# Mutations of a minibinder against a Eubacteriales zinc-ribbon protein

The starting design is an 84-residue minibinder that lays two helices against a zinc-ribbon domain-containing protein from Eubacteriales. All structures and binding effects here are model predictions, and experiments could show otherwise.

Target sequence: MALIKCPECGKEISDKAKVCINCGCPLEEVSTTGIVRIKMPNNIVEGLVGLFSSRRAVVQDKTGKILWEGKHGENASFSVDGPTSINIDLGGWANNTEGTVEPRRKYSLVQDMGVHMLATFRITEVDVIDAD

Starting design: SIPKEMMIAAIITVLKEAVSILRFFVEHKDDEKLEKQRENMVAKIKEVLSNIMEKVKEIPNIPEDDMKEIESLIDEVEKLLKEN

The two are predicted to dock like this:
């Protein structure tokens, strides 16, 4: 692969190293299991449709297993064992959103420009899910 | 509880959105890539329309202008559903 900077001492070291050869700090891999968080959209029209919809918001994997289920507008939080392909159904009229998420990452659904009538979203990684 | 006027406005807004979505799919009827999305959306709109029609029956004394608009929008949604 390439060189990375050691997070403790700053030396460039192999990205294959398990310990930094300069300072001895572990360059540990993280467990493959972790929580995914997704900020769900706060779309006014989806919220209004939700007043008249019987369906709940759902996140599923490729097999149809429900990873998370909630009310319209609730942020999703669920565990995955590694990179996971998911489908998101918001429970209203929005098109389902597909993407791949990784453990210990945070995401937001961002509405695509120019397709407001179809309420189409894509999954985008973010640093912070707001304090809402 | 949701005030009567807000519920009426919500109904009108959702019905207008349904019309816009259904017109989009009618205009793109020949696009095979949209067929699954169209089928899914038509099913969702049918469910919501049914629930709206029940909700309208529950609201007392809807102003005449609002009721006329709601009825017109429902007629248009039903017409567009037949075209899809």
């Amino acid at each position: 692969m390439a060189l990375i900077k050691c997070p403790e001492c700053g030396k460039e070291i192999s990205d294959k190293a398990k310990v930094c050869i300069n300072c001895g700090c572990p360059l540990e891999e993280v467990s493959t299991t972790g929580i995914v968080r997704i900020k769900m959209p706060n779309n006014i029209v989806e919220g209004l449709v939700g007043l008249f919809s019987s369906r709940r918001a759902v996140v599923q994997d490729k097999t149809g297993k429900i990873l998370w289920e909630g009310k319209h507008g609730e942020n999703a939080s669920f565990s995955v064992d590694g990179p996971t392909s998911i489908n998101i159904d918001l429970g209203g009229w929005a098109n389902n959103t597909e993407g791949t998420v990784e453990p210990r990452r945070k995401y937001s659904l961002v509405q695509d420009m120019g397709v407001h009538m179809l309420a189409t979203f894509r999954i985008t990684e973010v640093d912070v899910i707001d304090a809402d | 509880s949701i005030p009567k006027e807000m519920m009426i406005a919500a109904i009108i807004t959702v019905l207008k959105e349904a019309v816009s979505i259904l017109r989009f799919f009618v205009e793109h009827k020949d696009d095979e890539k949209l067929e699954k999305q169209r089928e899914n959306m038509v099913a969702k709109i049918k469910e919501v329309l049914s629930n709206i029609m029940e909700k309208v029956k529950e609201i007392p004394n809807i102003p005449e202008d609002d009721m006329k608009e709601i009825e017109s929008l429902i007629d248009e949604v039903e017409k567009l559903l037949k075209e899809n």

Binder helix 1 lies along a helical stretch of the target bearing Val45, Leu48, Val49 and Phe52, and reaches the target's loop residues Met117 and Leu118. Helix 2 hydrogen-bonds to the target's Ser54 and Ala94, and both helices pack against its Phe52 and Trp93. Each candidate carries binder mutations and is compared with the baseline, the best design so far.

## I2M/A10Q/I21L/E47D

For I2M/A10Q/I21L/E47D, predicted binding is greatly weakened relative to the baseline. The original residues touch the target's Leu51, Phe52, Trp93 and Ser54, respectively, but the candidate cannot be placed reliably. A polar glutamine may suit the Phe52 surface poorly, although no mutation is isolated.

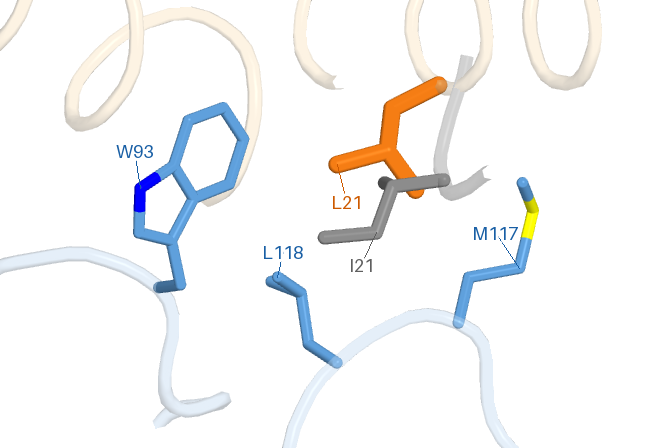
Close-up of I21L with target Trp93, Met117 and Leu118, showing the old side chain in gray, the new one in orange and target residues in blue. Dashes in these pictures mark polar contacts in a single prediction; some don't hold up in repeat predictions, and the text doesn't count them.

## V14M

Given V14M, the model expects diminished binding. Methionine touches the same target residues as valine in helix 1: Leu48, Val49, Phe52 and Trp93. However, binder Ala18 loses Trp93, and binder Glu47 loses its hydrogen bonds to target Ser54. The longer side chain may push the partners out of register.

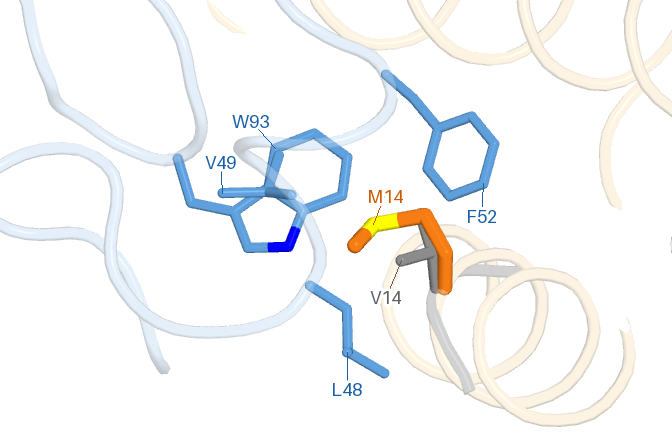
V14M among target Leu48, Val49, Phe52 and Trp93, with the old binder laid onto the new pose.

## I11V/Q37L/V48G

With I11V/Q37L/V48G, the predicted binding outlook is negative. Binder Val11 still meets target Phe52, and binder Leu37 adds Val115 and Leu118 to its Asn95 contact. Glycine, however, gives up the packing of binder Val48 against Phe52 and Trp93. That gap, or glycine's low helix propensity, may outweigh the gains.

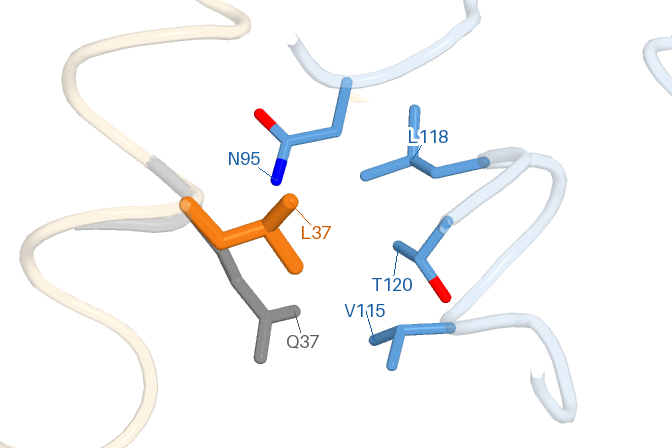
Q37L near target Asn95, Val115 and Leu118, with the old binder laid onto the new pose.

## K44R

For K44R, predicted binding improves on the baseline. Like lysine, this helix 2 arginine packs against target Arg55 and Trp93 and hydrogen-bonds to the Ala94 backbone. It adds a salt bridge to target Asp89 and a hydrogen bond to Asn96. Its broad guanidinium group probably reaches enough partners to offset the nearby positive charge of Arg55. K44R enters the baseline.

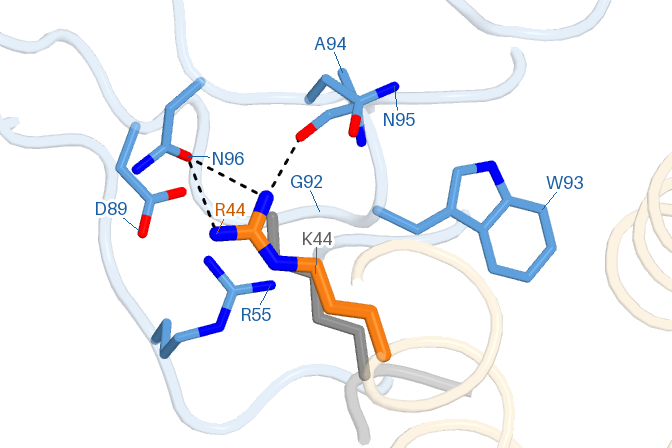
K44R with target Arg55, Asp89, Trp93, Ala94 and Asn96.

## V14P/Q37E/R44K

Given V14P/Q37E/R44K, the model expects sharply diminished binding. No dependable pose emerges. Proline probably distorts helix 1 at its central hydrophobic contact, glutamate puts a charge beside target Asn95, and lysine undoes the previous gain.

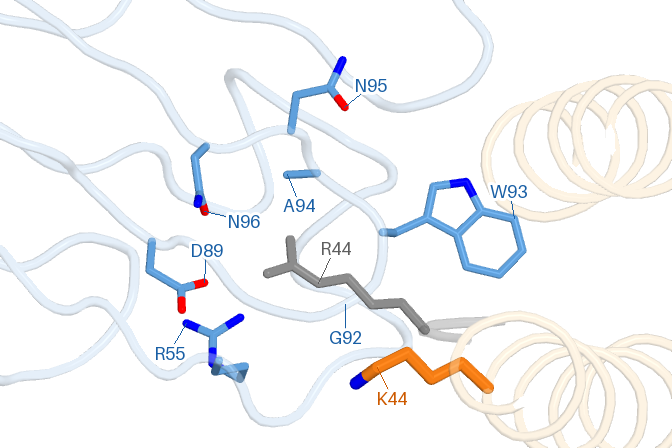
R44K with target Arg55, Asp89, Trp93 and Asn96.

## A18M

With A18M, the predicted binding outlook is negative. Either side chain touches target Trp93 from helix 1, but with methionine, binder Gln37 and Met41 lose target Asn95, and binder Val48 loses Phe52. Although binder Phe24 gains Val115, the extra bulk seems to displace helix 2.

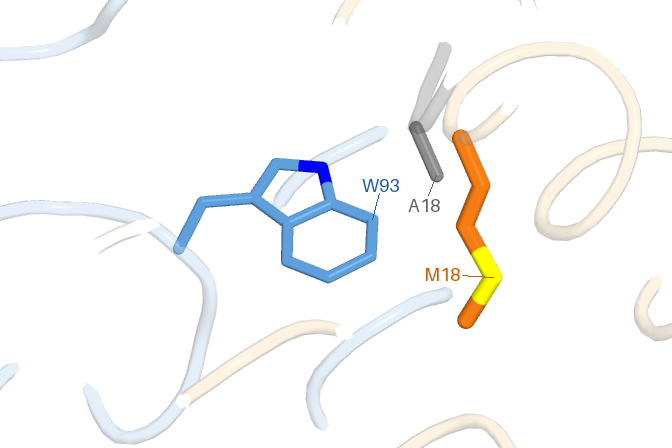
A18M beside target Trp93.

## E17L/F25G/R44Q/E47Q

For E17L/F25G/R44Q/E47Q, predicted binding falls far below the baseline. Binder Gln44 keeps Trp93 and the Ala94 backbone but loses target Asp89 and Asn96. Binder Gln47 gives up the hydrogen bonds to Ser54 and a salt bridge that the baseline makes with Arg55. In helix 1, Leu17 and Gly25 only graze the target. Dismantling the polar network is a plausible cause, though the effects cannot be separated.

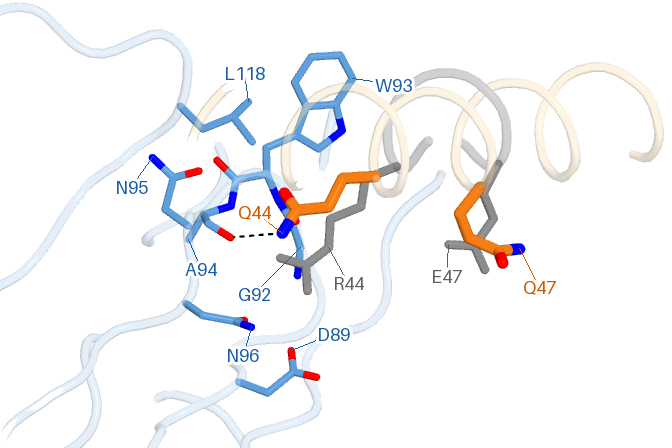
R44Q and E47Q, with target Asp89, Trp93, Ala94 and Asn96.

## M7D/L34E/V48L

Given M7D/L34E/V48L, the model expects much poorer binding. The candidate has no trustworthy pose. Acidic side chains replace hydrophobic ones near target Phe52 and Leu118, where they may be costly to desolvate. Leucine could also crowd the space that binder Val48 fills between Phe52 and Trp93.

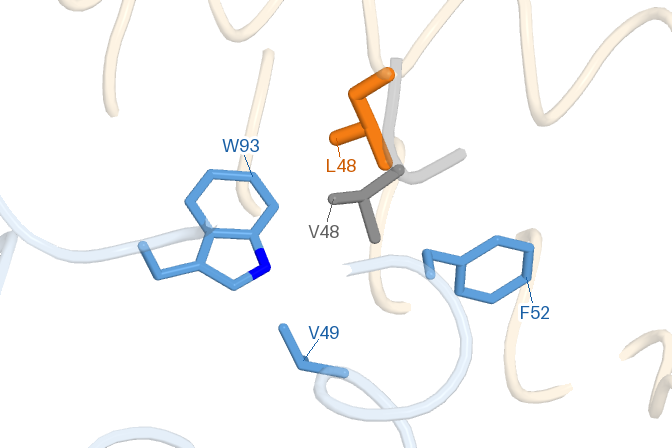
V48L with target Val49, Phe52 and Trp93.

## T13S/V14A/E17Y/F25R

With T13S/V14A/E17Y/F25R, the predicted binding outlook is strongly negative. Binder Ala14 retains only Phe52 of valine's target partners, Ser13 scarcely reaches target Leu48, and Arg25 loses Leu118. Binder Tyr17 keeps Trp93 and hydrogen-bonds to the Met117 backbone, which apparently cannot compensate for the thinner hydrophobic face of helix 1.

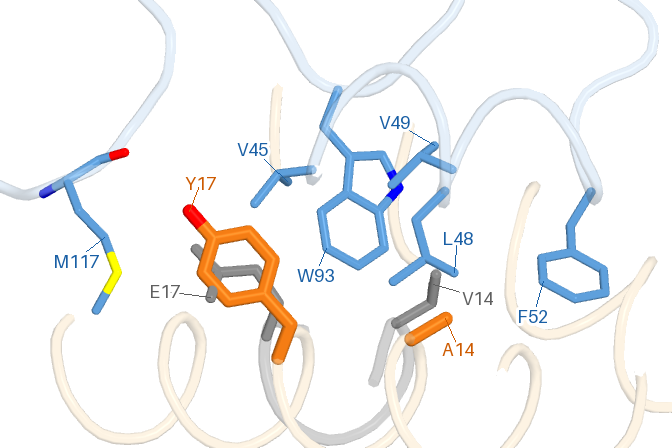
V14A and E17Y with target Val45, Leu48, Phe52, Trp93 and Met117.

## I11M/M41F/E47D

For I11M/M41F/E47D, predicted binding is stronger than the baseline's. Binder Met11 stays on target Phe52. Binder Phe41 gives up Asn95 but keeps Trp93 and Leu118, a nonpolar pair that may suit an aromatic ring. Binder Asp47 preserves the hydrogen bonds to target Ser54 without the Arg55 salt bridge, and binder Asn51 gains a bond to that serine. No mutation can be credited alone, and all three are carried forward.

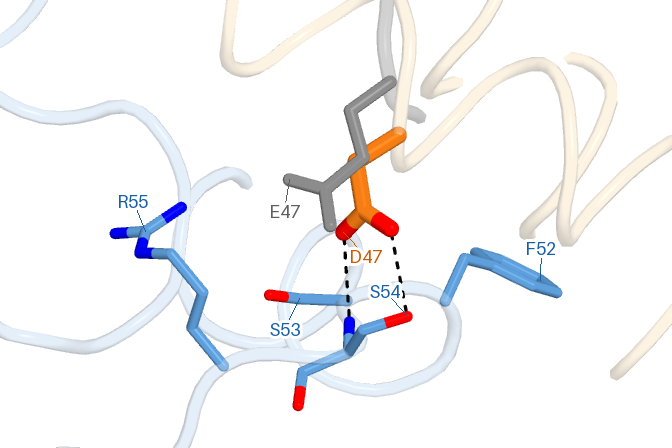
E47D with target Phe52, Ser53, Ser54 and Arg55.

## M11F/S20F/K55D

Given M11F/S20F/K55D, the model expects substantially diminished binding. It finds no convincing placement. Binder Met11 rests on target Phe52, while binder Ser20 and Lys55 only brush Met117 and Phe52. The added rings may crowd helix 1, but the contacts do not establish a cause.

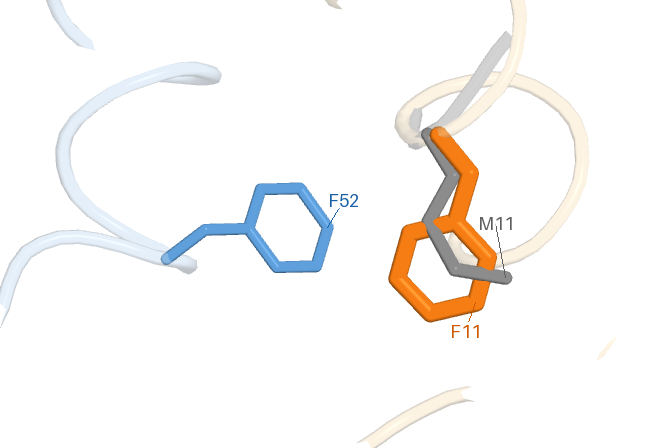
M11F beside target Phe52, with the candidate laid onto the earlier design's pose.

## S20I/F24L/F41E

With S20I/F24L/F41E, the predicted binding outlook is very unfavorable. Binder Glu41 hardly reaches target Trp93 and Leu118, binder Leu24 loses His116, and Ile20 makes no lasting contact. Replacing a ring with a carboxylate on the hydrophobic patch is a likely contributor.

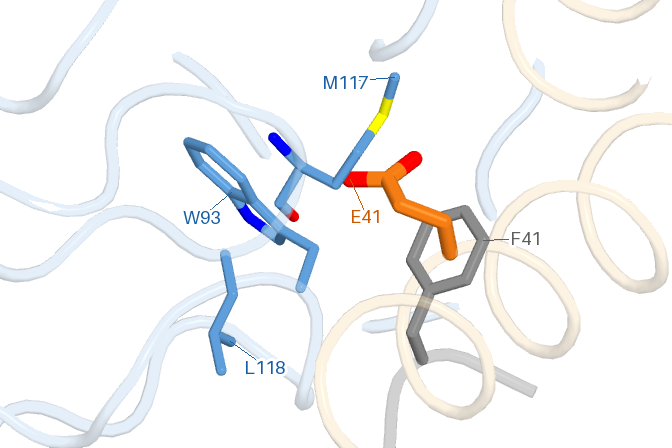
F41E with target Trp93, Met117 and Leu118.

## V14P/I21V/R44K/V48H

For V14P/I21V/R44K/V48H, predicted binding is severely weakened relative to the baseline. As with the earlier candidate containing V14P and R44K, the pose is unresolved. In addition, valine shortens a side chain that touches target Trp93, Met117 and Leu118, and histidine brings a polar ring beside Phe52.

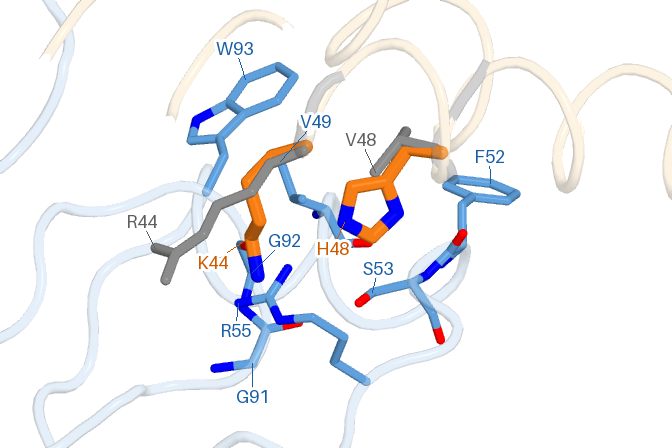
R44K and V48H near target Phe52, Arg55 and Trp93, with the candidate laid onto the earlier design's pose.

## E17Q

Given E17Q, the model expects essentially unaltered binding. Glutamine keeps target Trp93 and loses Val45, suggesting that the negative charge at this helix 1 position contributes little. The baseline retains glutamate.

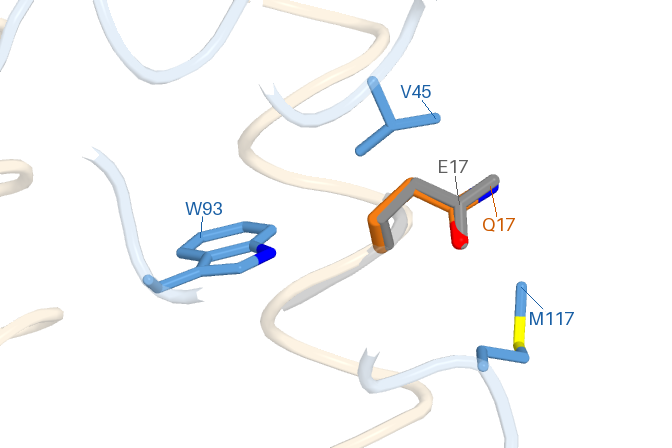
E17Q with target Val45, Trp93 and Met117.

## M7A/E17L/E32P/I45L

With M7A/E17L/E32P/I45L, the predicted binding outlook is positive. Binder Leu17 adds target Met117 to the Val45 and Trp93 contacts, and binder Leu45 stays on Trp93. Binder Ala7 largely withdraws from Phe52, while position 32 remains off the interface. Leucine plausibly suits the nonpolar surroundings of position 17, but E17L also appeared in a much poorer candidate, so any benefit seems to depend on context. All four mutations join the baseline.

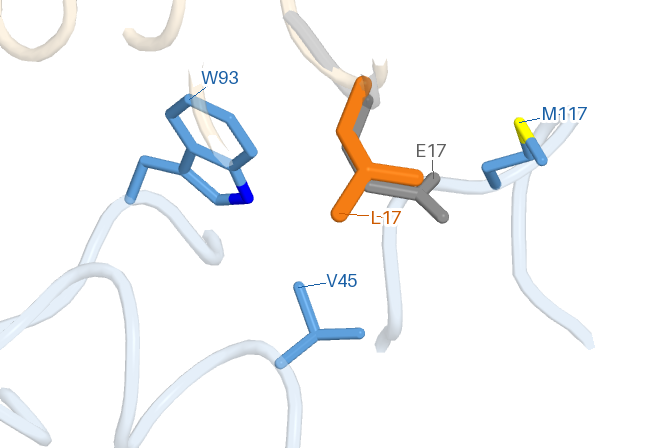
E17L with target Val45, Trp93 and Met117.

## A18F/F25M/Q37Y/V48I

For A18F/F25M/Q37Y/V48I, predicted binding is far weaker than the baseline's. Binder Phe18 and Ile48 both touch more of the target, including Val49, yet binder Val14 and Leu17 lose Trp93. Binder Met25 and Tyr37 lose their hold on the loops bearing Leu118 and Asn95. As with A18M, added bulk near Trp93 may displace its neighbors.

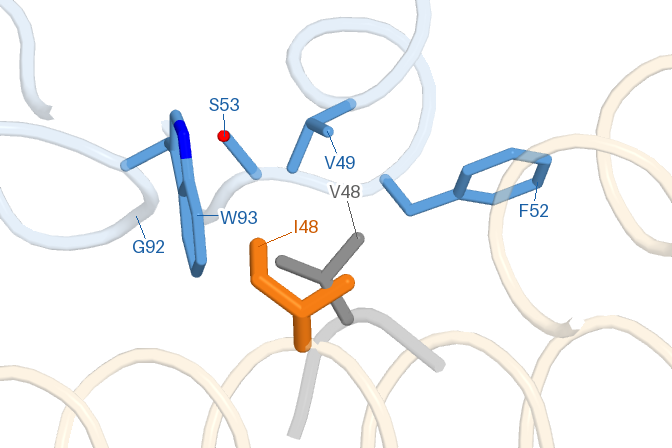
V48I with target Val49, Phe52, Ser53, Gly92 and Trp93.

## A10V/N40S/F41W

Given A10V/N40S/F41W, the model expects greatly diminished binding. The complex cannot be modelled with confidence. The mutations enlarge side chains facing target Phe52 and Trp93 and shorten one that hydrogen-bonds to Asn95. Crowding is possible, but the cause remains uncertain.

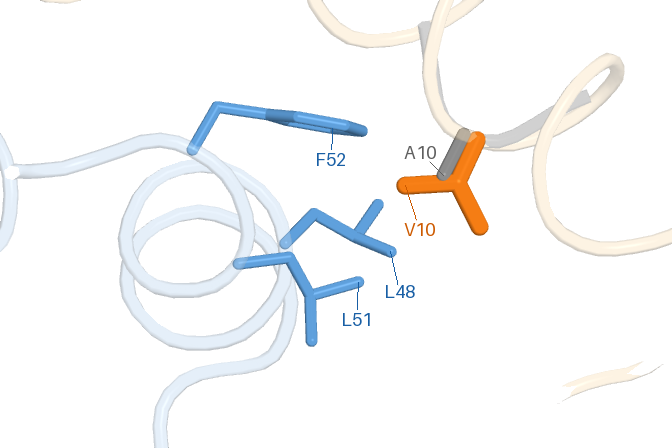
A10V near target Leu48, Leu51 and Phe52, with the candidate laid onto the earlier design's pose.

## The final design

The best design overall is M7A/I11M/E17L/E32P/M41F/K44R/I45L/E47D. Its predicted binding is far better than that of the start, and its interface is modelled with confidence.

Final design: SIPKEMAIAAMITVLKLAVSILRFFVEHKDDPKLEKQRENFVARLKDVLSNIMEKVKEIPNIPEDDMKEIESLIDEVEKLLKEN

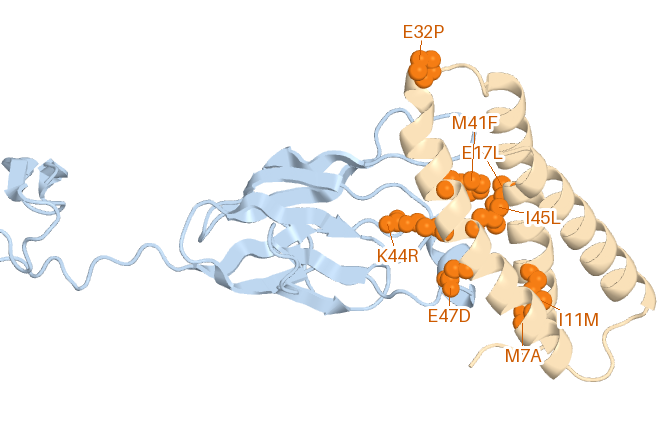
The final complex, with the target in pale blue, the binder in pale orange and side chains that differ from the start as orange spheres.

## What the predictions favor

The predictions favor closely fitted nonpolar side chains around the target's Phe52 and Trp93. Binder Ala10, Met11, Val48 and Ile52 cover Phe52, while Leu17, Ala18, Ile21, Phe41 and Leu45 cover Trp93, and Val14 spans both. At the edge, binder Phe24 and Phe25 meet the target loop from Val115 to Leu118.

Among polar positions, arginine at binder position 44 has the clearest support, reaching target Asp89, Ala94 and Asn96. A carboxylate at binder position 47 and asparagine at 51 engage target Ser54, while binder Gln37 and Asn40 meet Asn95.

The predictions argue against extra bulk at binder positions 14 and 18. Less directly, since these changes came in combination, they disfavor proline or alanine at 14, replacing Val48 or Phe25, and acidic residues on the hydrophobic face. An added contact appears to help only when the packing around it survives.